# Nanobody substitutions against a Thalassospira transcriptional regulator

The target is a transcriptional regulator from Thalassospira, possibly just one domain of it.

Target sequence: MITPVQSKMARAALDWTLGLTTHHSGVSQNTISRFERGGVSNQSTISALKFAYENAGIIFLDEENEGPGIRIKKNG

Starting nanobody, numbered sequentially rather than by an antibody scheme: QVQLQESGGGLVQAGGSLRLSCAASGNISKVYEMGWYRQAPGKERELVASIYSGGVTIYADSVKGRFTISRDNAKNTVYLQMNSLKPEDTAVYYCAALALLAGGDPDDASGFGTYWGQGTQVTVSS

Predicted starting complex, target first:
């Protein structure tokens, strides 16, 4: 669903550490780190991260011709 | 450990404006998120607006275009400018902060906590 690079982009935009990401998503710090290094992660883990980022205002762009990206919602 | 102090609530006529302030203090390494929630009588507490240390903001649909959240990171203070107030905005408004305690590891969730103020009453008369 989202890619490792998109998770890193989202965390940088939100200024989220691994610990803060765990707080919002319920996904352990080790699991987030493994996912972001390209390790295998189950769909429920990836969905939980995506949901946490989207609730915080991240829009994930799946532009296959342009590659994966993000956008940040303005003013809510 | 962490204390939040709201101010700026009160009674105002419909169409008026109020500005809420909330300062976080205590044993804090960094405040990551600050926000405002409200609870009207007989209703559940709902998010009004939230702002992250990076400046990303979230608003409830019911307040978009009327309310503006901002923060002063140096003072660990969040503000809510409320314009074009309606009777439906009447509620107790609570400040919330998500903070890492002093000595906490930012890569470890155990050092993070959500802290709440005591609330400030906002009453909008018709």
């Amino acid at each position: 669903m989202i890619t490792p690079v998109q998770s890193k982009m989202a965390r940088a935009a939100l200024d989220w550490t691994l610990g803060l990401t765990t707080h919002h998503s319920g996904v352990s710090q080790n699991t987030i780190s493994r996912f972001e290094r390209g390790g295998v992660s189950n769909q429920s883990t990836i969905s939980a991260l995506k949901f946490a980022y989207e609730n915080a205002g991240i829009i994930f762009l799946d532009e296959e011709n342009e590659g994966p990206g993000i956008r940040i919602k303005k003013n809510g | 450990q962490v204390q939040l102090q709201e101010s700026g609530g009160g009674l105002v006529q419909a169409g008026g404006s109020l500005r809420l302030s909330c300062a976080a203090s205590g044993n804090i390494s960094k405040v990551y998120e600050m926000g405002w929630y409200r609870q009207a009588p007989g209703k559940e507490r709902e998010l009004v607006a939230s702002i992250y240390s990076g400046g990303v903001t979230i608003y409830a649909d019911s307040v978009k275009g009327r309310f503006t959240i901002s923060r002063d990171n140096a003072k660990n203070t969040v503000y809510l400018q409320m314009n074009s107030l309606k009777p439906e905005d009447t509620a107790v408004y609570y400040c919330a902060a998500l903070a890492l305690l002093a000595g906490g590891d930012p890569d470890d969730a155990s050092g993070f906590g959500t802290y709440w103020g005591q609330g400030t009453q906002v009453t909008v008369s018709s």

All structures and binding changes here are computed predictions, not measurements.

## 1. Y59→H/L98→Y

Is Y59→H/L98→Y a help, a hindrance or neither for binding? A predicted hindrance. In the starting design, our first baseline, binder Y59 in CDR2 rests against target N75 and G76, while L98 in CDR3 packs on target L20, H23 and H24. Tyrosine may crowd that helical patch, but the candidate cannot be placed reliably, and either substitution could be responsible.

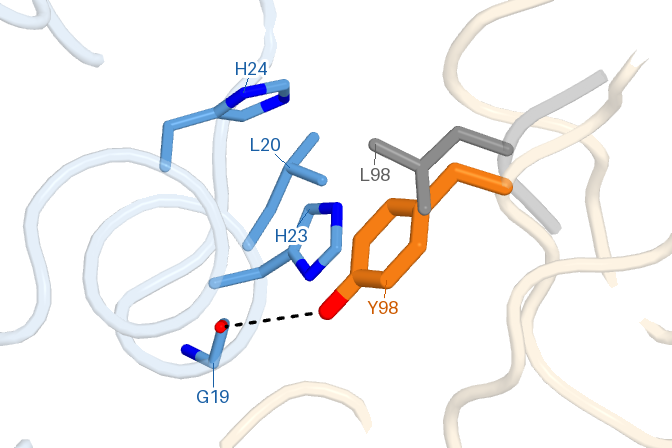
L98→Y beside target L20, H23 and H24, with the old side chain gray, the new one orange and target residues blue. Dashes in these pictures mark polar contacts in a single prediction; only those that persist from model to model count as bonds in the text.

## 2. D108→E

Does D108→E make the binder less effective? No, it is predicted to bind about equally well. The CDR3 aspartate only grazes target G19 and Q29, whereas the longer glutamate hydrogen-bonds to Q29. Binder T57 also gains a hydrogen bond to target N75. These bonds may merely replace bonds to water, and the baseline stays.

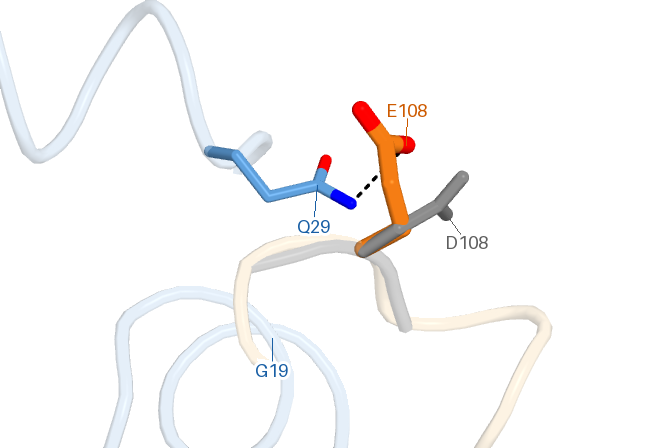
D108→E near target G19 and Q29.

## 3. K30→H/A109→N

How does K30→H/A109→N compare with the baseline? Its predicted affinity falls short, and its position on the target is uncertain. Binder K30 in CDR1 forms a salt bridge with target D15, which a mostly neutral histidine would struggle to keep. In CDR3, A109 fits against target G19 and T22, perhaps leaving little room for asparagine.

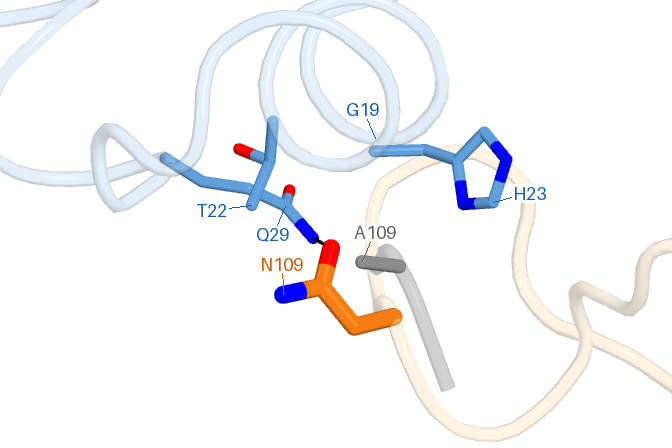
A109→N near target G19, T22, H23 and Q29.

## 4. P106→V/D107→L

Is binding diminished with P106→V/D107→L? Yes, according to the prediction, which yields no dependable complex. Binder P106 packs on target T17 and hydrogen-bonds through its backbone to T17 and G19. D107 contacts target L18, with a backbone hydrogen bond to Q29. Backbone bonds depend on loop shape, which these CDR3 substitutions may disturb.

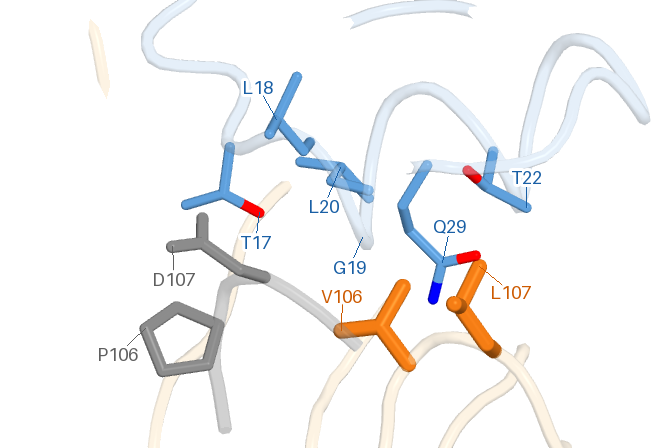
P106→V/D107→L laid onto the baseline pose, near target T17, L18, G19 and Q29.

## 5. V56→I/I58→V

Would V56→I/I58→V bind any differently from the baseline? Yes, it is predicted to bind more strongly. In CDR2, V56 packs on target L14 and I72, and isoleucine extends that contact to A13. Shortening binder I58 trades packing on target A56 for light contact with N55, A56 and N75. Binder E33 also gains packing on target H24. Fuller hydrophobic burial at position 56 is a plausible, untested explanation. The pair becomes the baseline.

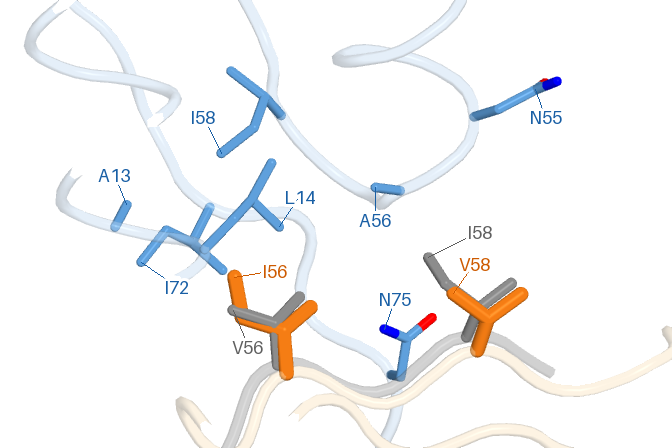
V56→I/I58→V among target A13, L14, A56 and I72.

## 6. Y52→F/T114→I

Would Y52→F/T114→I bind more weakly or more strongly? Far more weakly, the prediction suggests, with no settled binding mode. Binder Y52 in CDR2 lies against target A56, and T114 in CDR3 just brushes target H23. Both substitutions remove a hydroxyl, but neither hydroxyl makes a hydrogen bond to the target here, so the contacts do not explain the loss.

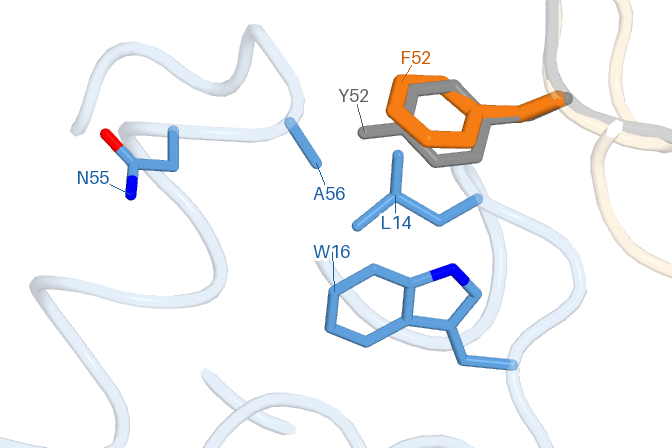
Y52→F laid onto the baseline pose, near target L14, W16 and A56.

## 7. L98→Y/P106→L

Does L98→Y/P106→L help, hinder or do neither? It is a large predicted hindrance, leaving the complex ill-defined. Tyrosine again adds bulk where binder L98 meets target L20, H23 and H24. Leucine removes the proline ring that may hold CDR3 against target T17 and G19. Both positions have changed in earlier losses, though never alone.

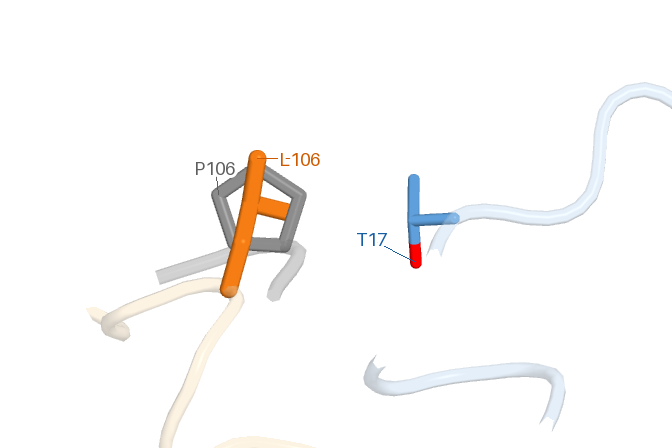
P106→L laid onto the baseline pose, beside target T17.

## 8. Y52→F/I56→A

Is the binder less effective with Y52→F/I56→A? Yes, far less in the prediction, and no trustworthy arrangement emerges. Alanine is probably too short to reproduce the packing of binder I56 on target A13, L14 and I72. However, binder Y52, which contacts target A56, changes too, so the blame cannot be divided.

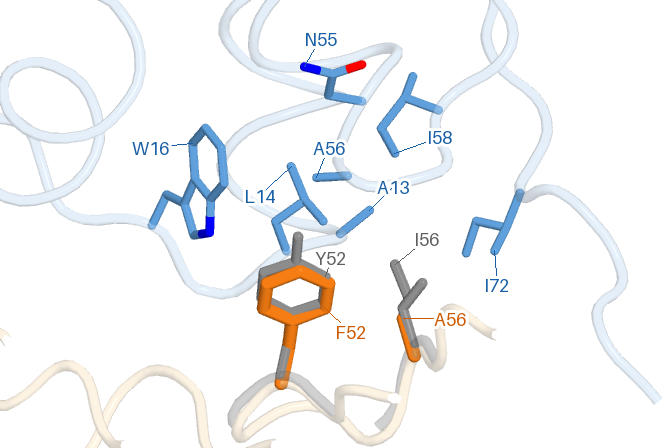
Y52→F/I56→A laid onto the baseline pose, near target A13, L14, A56 and I72.

## 9. I56→N

How does I56→N compare in affinity? It is predicted to fall below the baseline, with its placement in doubt. Asparagine is near isoleucine in size but polar, and the target side chains of A13, L14 and I72 offer it no hydrogen-bond partners. This lone substitution suggests that binder position 56 needs to be hydrophobic.

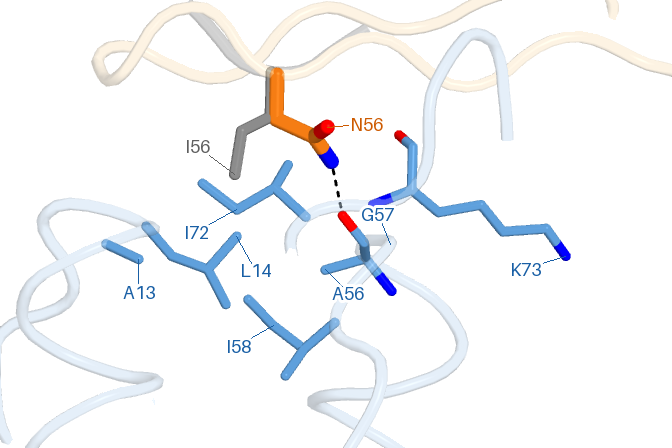
I56→N near target A13, L14 and I72.

## 10. E33→D/Y52→F

Does E33→D/Y52→F diminish binding? Yes, predicted binding drops sharply, and the fit is unresolved. Binder E33 in CDR1 both hydrogen-bonds to and packs on target H24. Aspartate keeps the charge but may lack the reach. Y52→F, beside target A56, has now accompanied three large losses, making it a suspect as well.

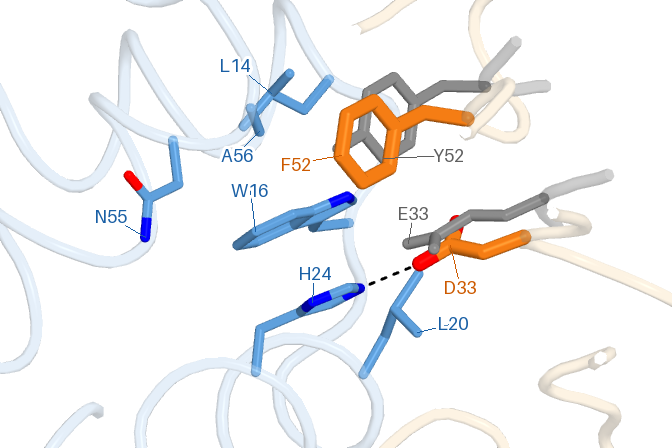
E33→D/Y52→F near target L14, W16, H24 and A56.

## 11. S53→E/P106→Y

Would S53→E/P106→Y change binding? Yes, it is expected to be much weaker, with no convincing way to dock. Binder S53 in CDR2 hydrogen-bonds to target D15, so glutamate would replace a donor with a repelling negative charge. Tyrosine at binder position 106 may also upset the backbone bonds to target T17 and G19.

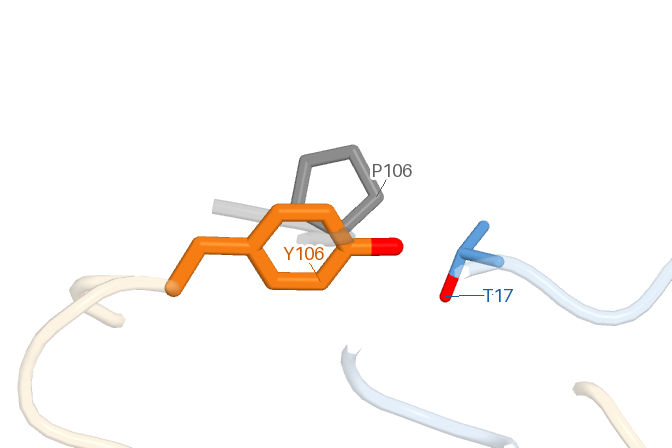
P106→Y laid onto the baseline pose, beside target T17.

## 12. Y52→L/T114→V

Is Y52→L/T114→V likely to be weaker or stronger? Much weaker by prediction, and its orientation is unclear. Leucine replaces the binder's flat ring at target A56 with a branched chain. Valine keeps the shape of binder T114 but removes its polarity near target H23. Such sparse contacts do not account for so large a drop.

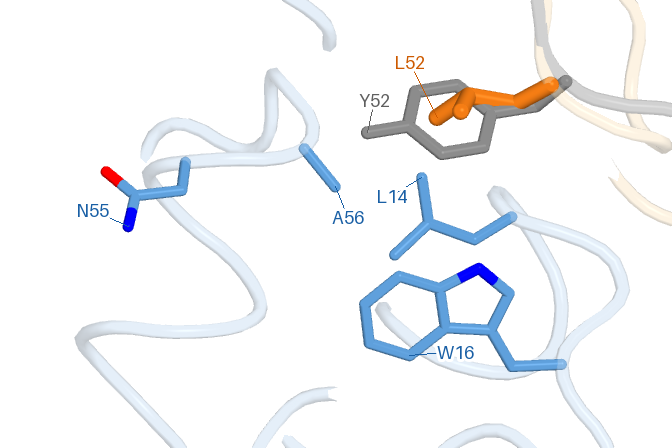
Y52→L near target L14, W16, N55 and A56.

## 13. G54→L

What is the verdict on G54→L: help, hindrance or neither? A predicted help. The CDR2 glycine makes only glancing contact with target L14 and D15, while leucine packs on D15. Even a charged residue has carbon surface to cover, and leucine probably fills space that glycine leaves empty. This candidate becomes the baseline.

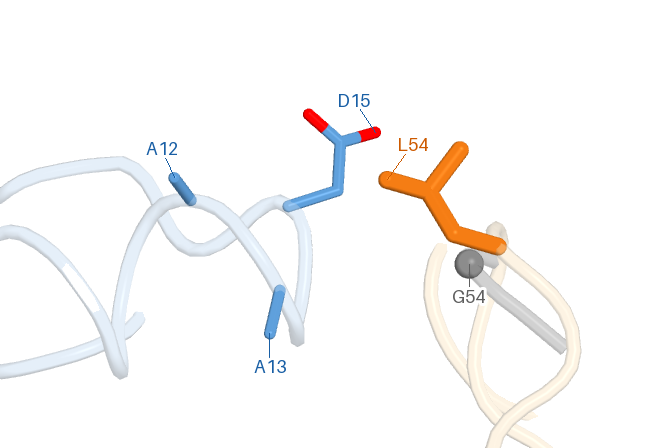
G54→L near target A12, A13 and D15.

## 14. L98→V/F112→Y

Does L98→V/F112→Y leave the binder less effective? No, it is predicted to be more effective. Valine loosens the packing of binder L98 on target L20 and H23. Nearby in CDR3, tyrosine keeps the contacts of F112 with target G19 and L20, adds H23 and hydrogen-bonds to T17. Binder T114 also gains a hydrogen bond to H23. The smaller valine may let its neighbours settle closer. Both substitutions enter the baseline.

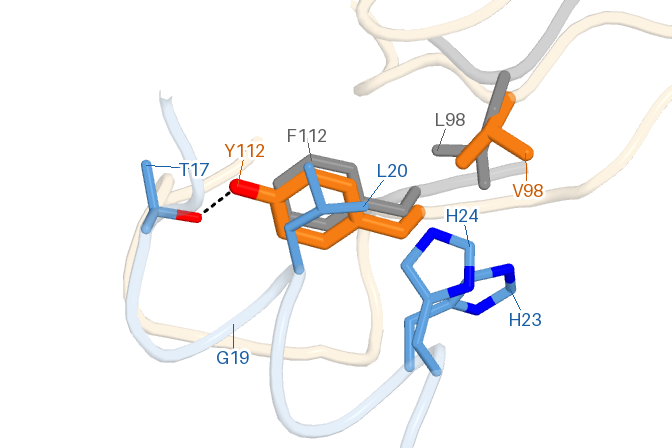
L98→V/F112→Y among target T17, G19, L20, H23 and H24.

## 15. Y52→A/Y112→F

How does Y52→A/Y112→F measure up? It outperforms the baseline in predicted affinity and replaces it. Binder Y52 now packs on target L14, W16 and A56, whereas alanine scarcely reaches L14. Restoring binder F112 gives up the hydrogen bond to target T17 but keeps the packing on G19, L20 and H23. Lost contacts do not explain a gain, and neither substitution can be credited alone. Still, neither tyrosine is essential in this setting.

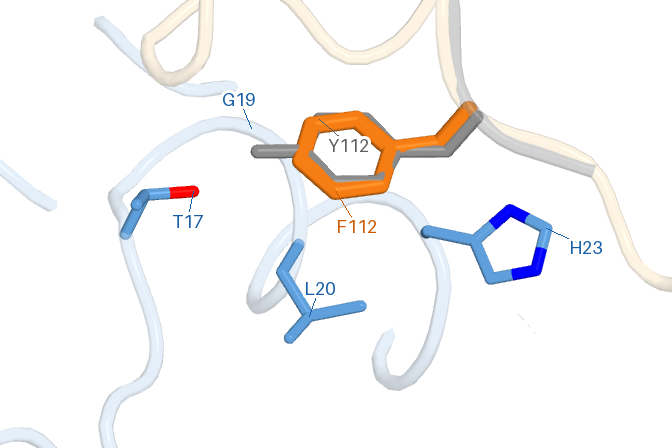
Y112→F beside target T17, G19, L20 and H23.

## 16. V58→T/F112→T

Is binding reduced with V58→T/F112→T? Yes, the predicted reduction is large, and no credible complex results. Threonine brings a hydroxyl to where binder V58 now packs on target A56. At binder position 112, it is probably too small to cover target G19, L20 and H23 as either aromatic ring does. The baseline stands.

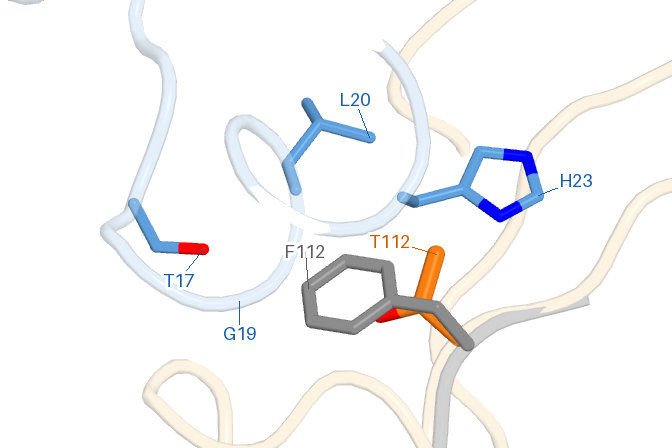
F112→T beside target T17, G19, L20 and H23.

## The final design

Candidate 15 is the best overall, carrying Y52→A/G54→L/V56→I/I58→V/L98→V. It is predicted to bind far better than the starting design, with a confidently modelled interface.

Final sequence: QVQLQESGGGLVQAGGSLRLSCAASGNISKVYEMGWYRQAPGKERELVASIASLGITVYADSVKGRFTISRDNAKNTVYLQMNSLKPEDTAVYYCAAVALLAGGDPDDASGFGTYWGQGTQVTVSS

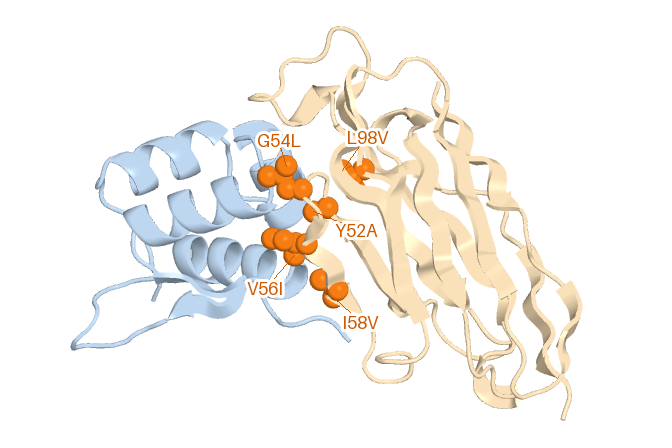
The final complex, with the target pale blue, the binder pale orange and side chains that differ from the start as orange spheres.

## What the target wants

The predictions favor hydrophobic packing from CDR2: isoleucine at binder position 56 against target A13, L14 and I72, and leucine at 54 against target D15. These two positions have the most direct evidence. In CDR3, they favor an aromatic ring at 112 over target G19, L20 and H23, with P106 and small A109 holding the loop against the stretch from target T17 to T22.

The polar anchors in the favored design are binder K30 and S53 at target D15, E33 at W16 and H24, D107 at the L18 backbone, D108 at Q29 and T114 at H23. Smaller side chains suit binder positions 52, 58 and 98 in the combinations tried.

The predictions argue against asparagine at binder position 56. From paired substitutions, they more tentatively discourage alanine there, phenylalanine or leucine at 52, tyrosine at 98, threonine at 112, replacing P106, and negative charge facing target D15.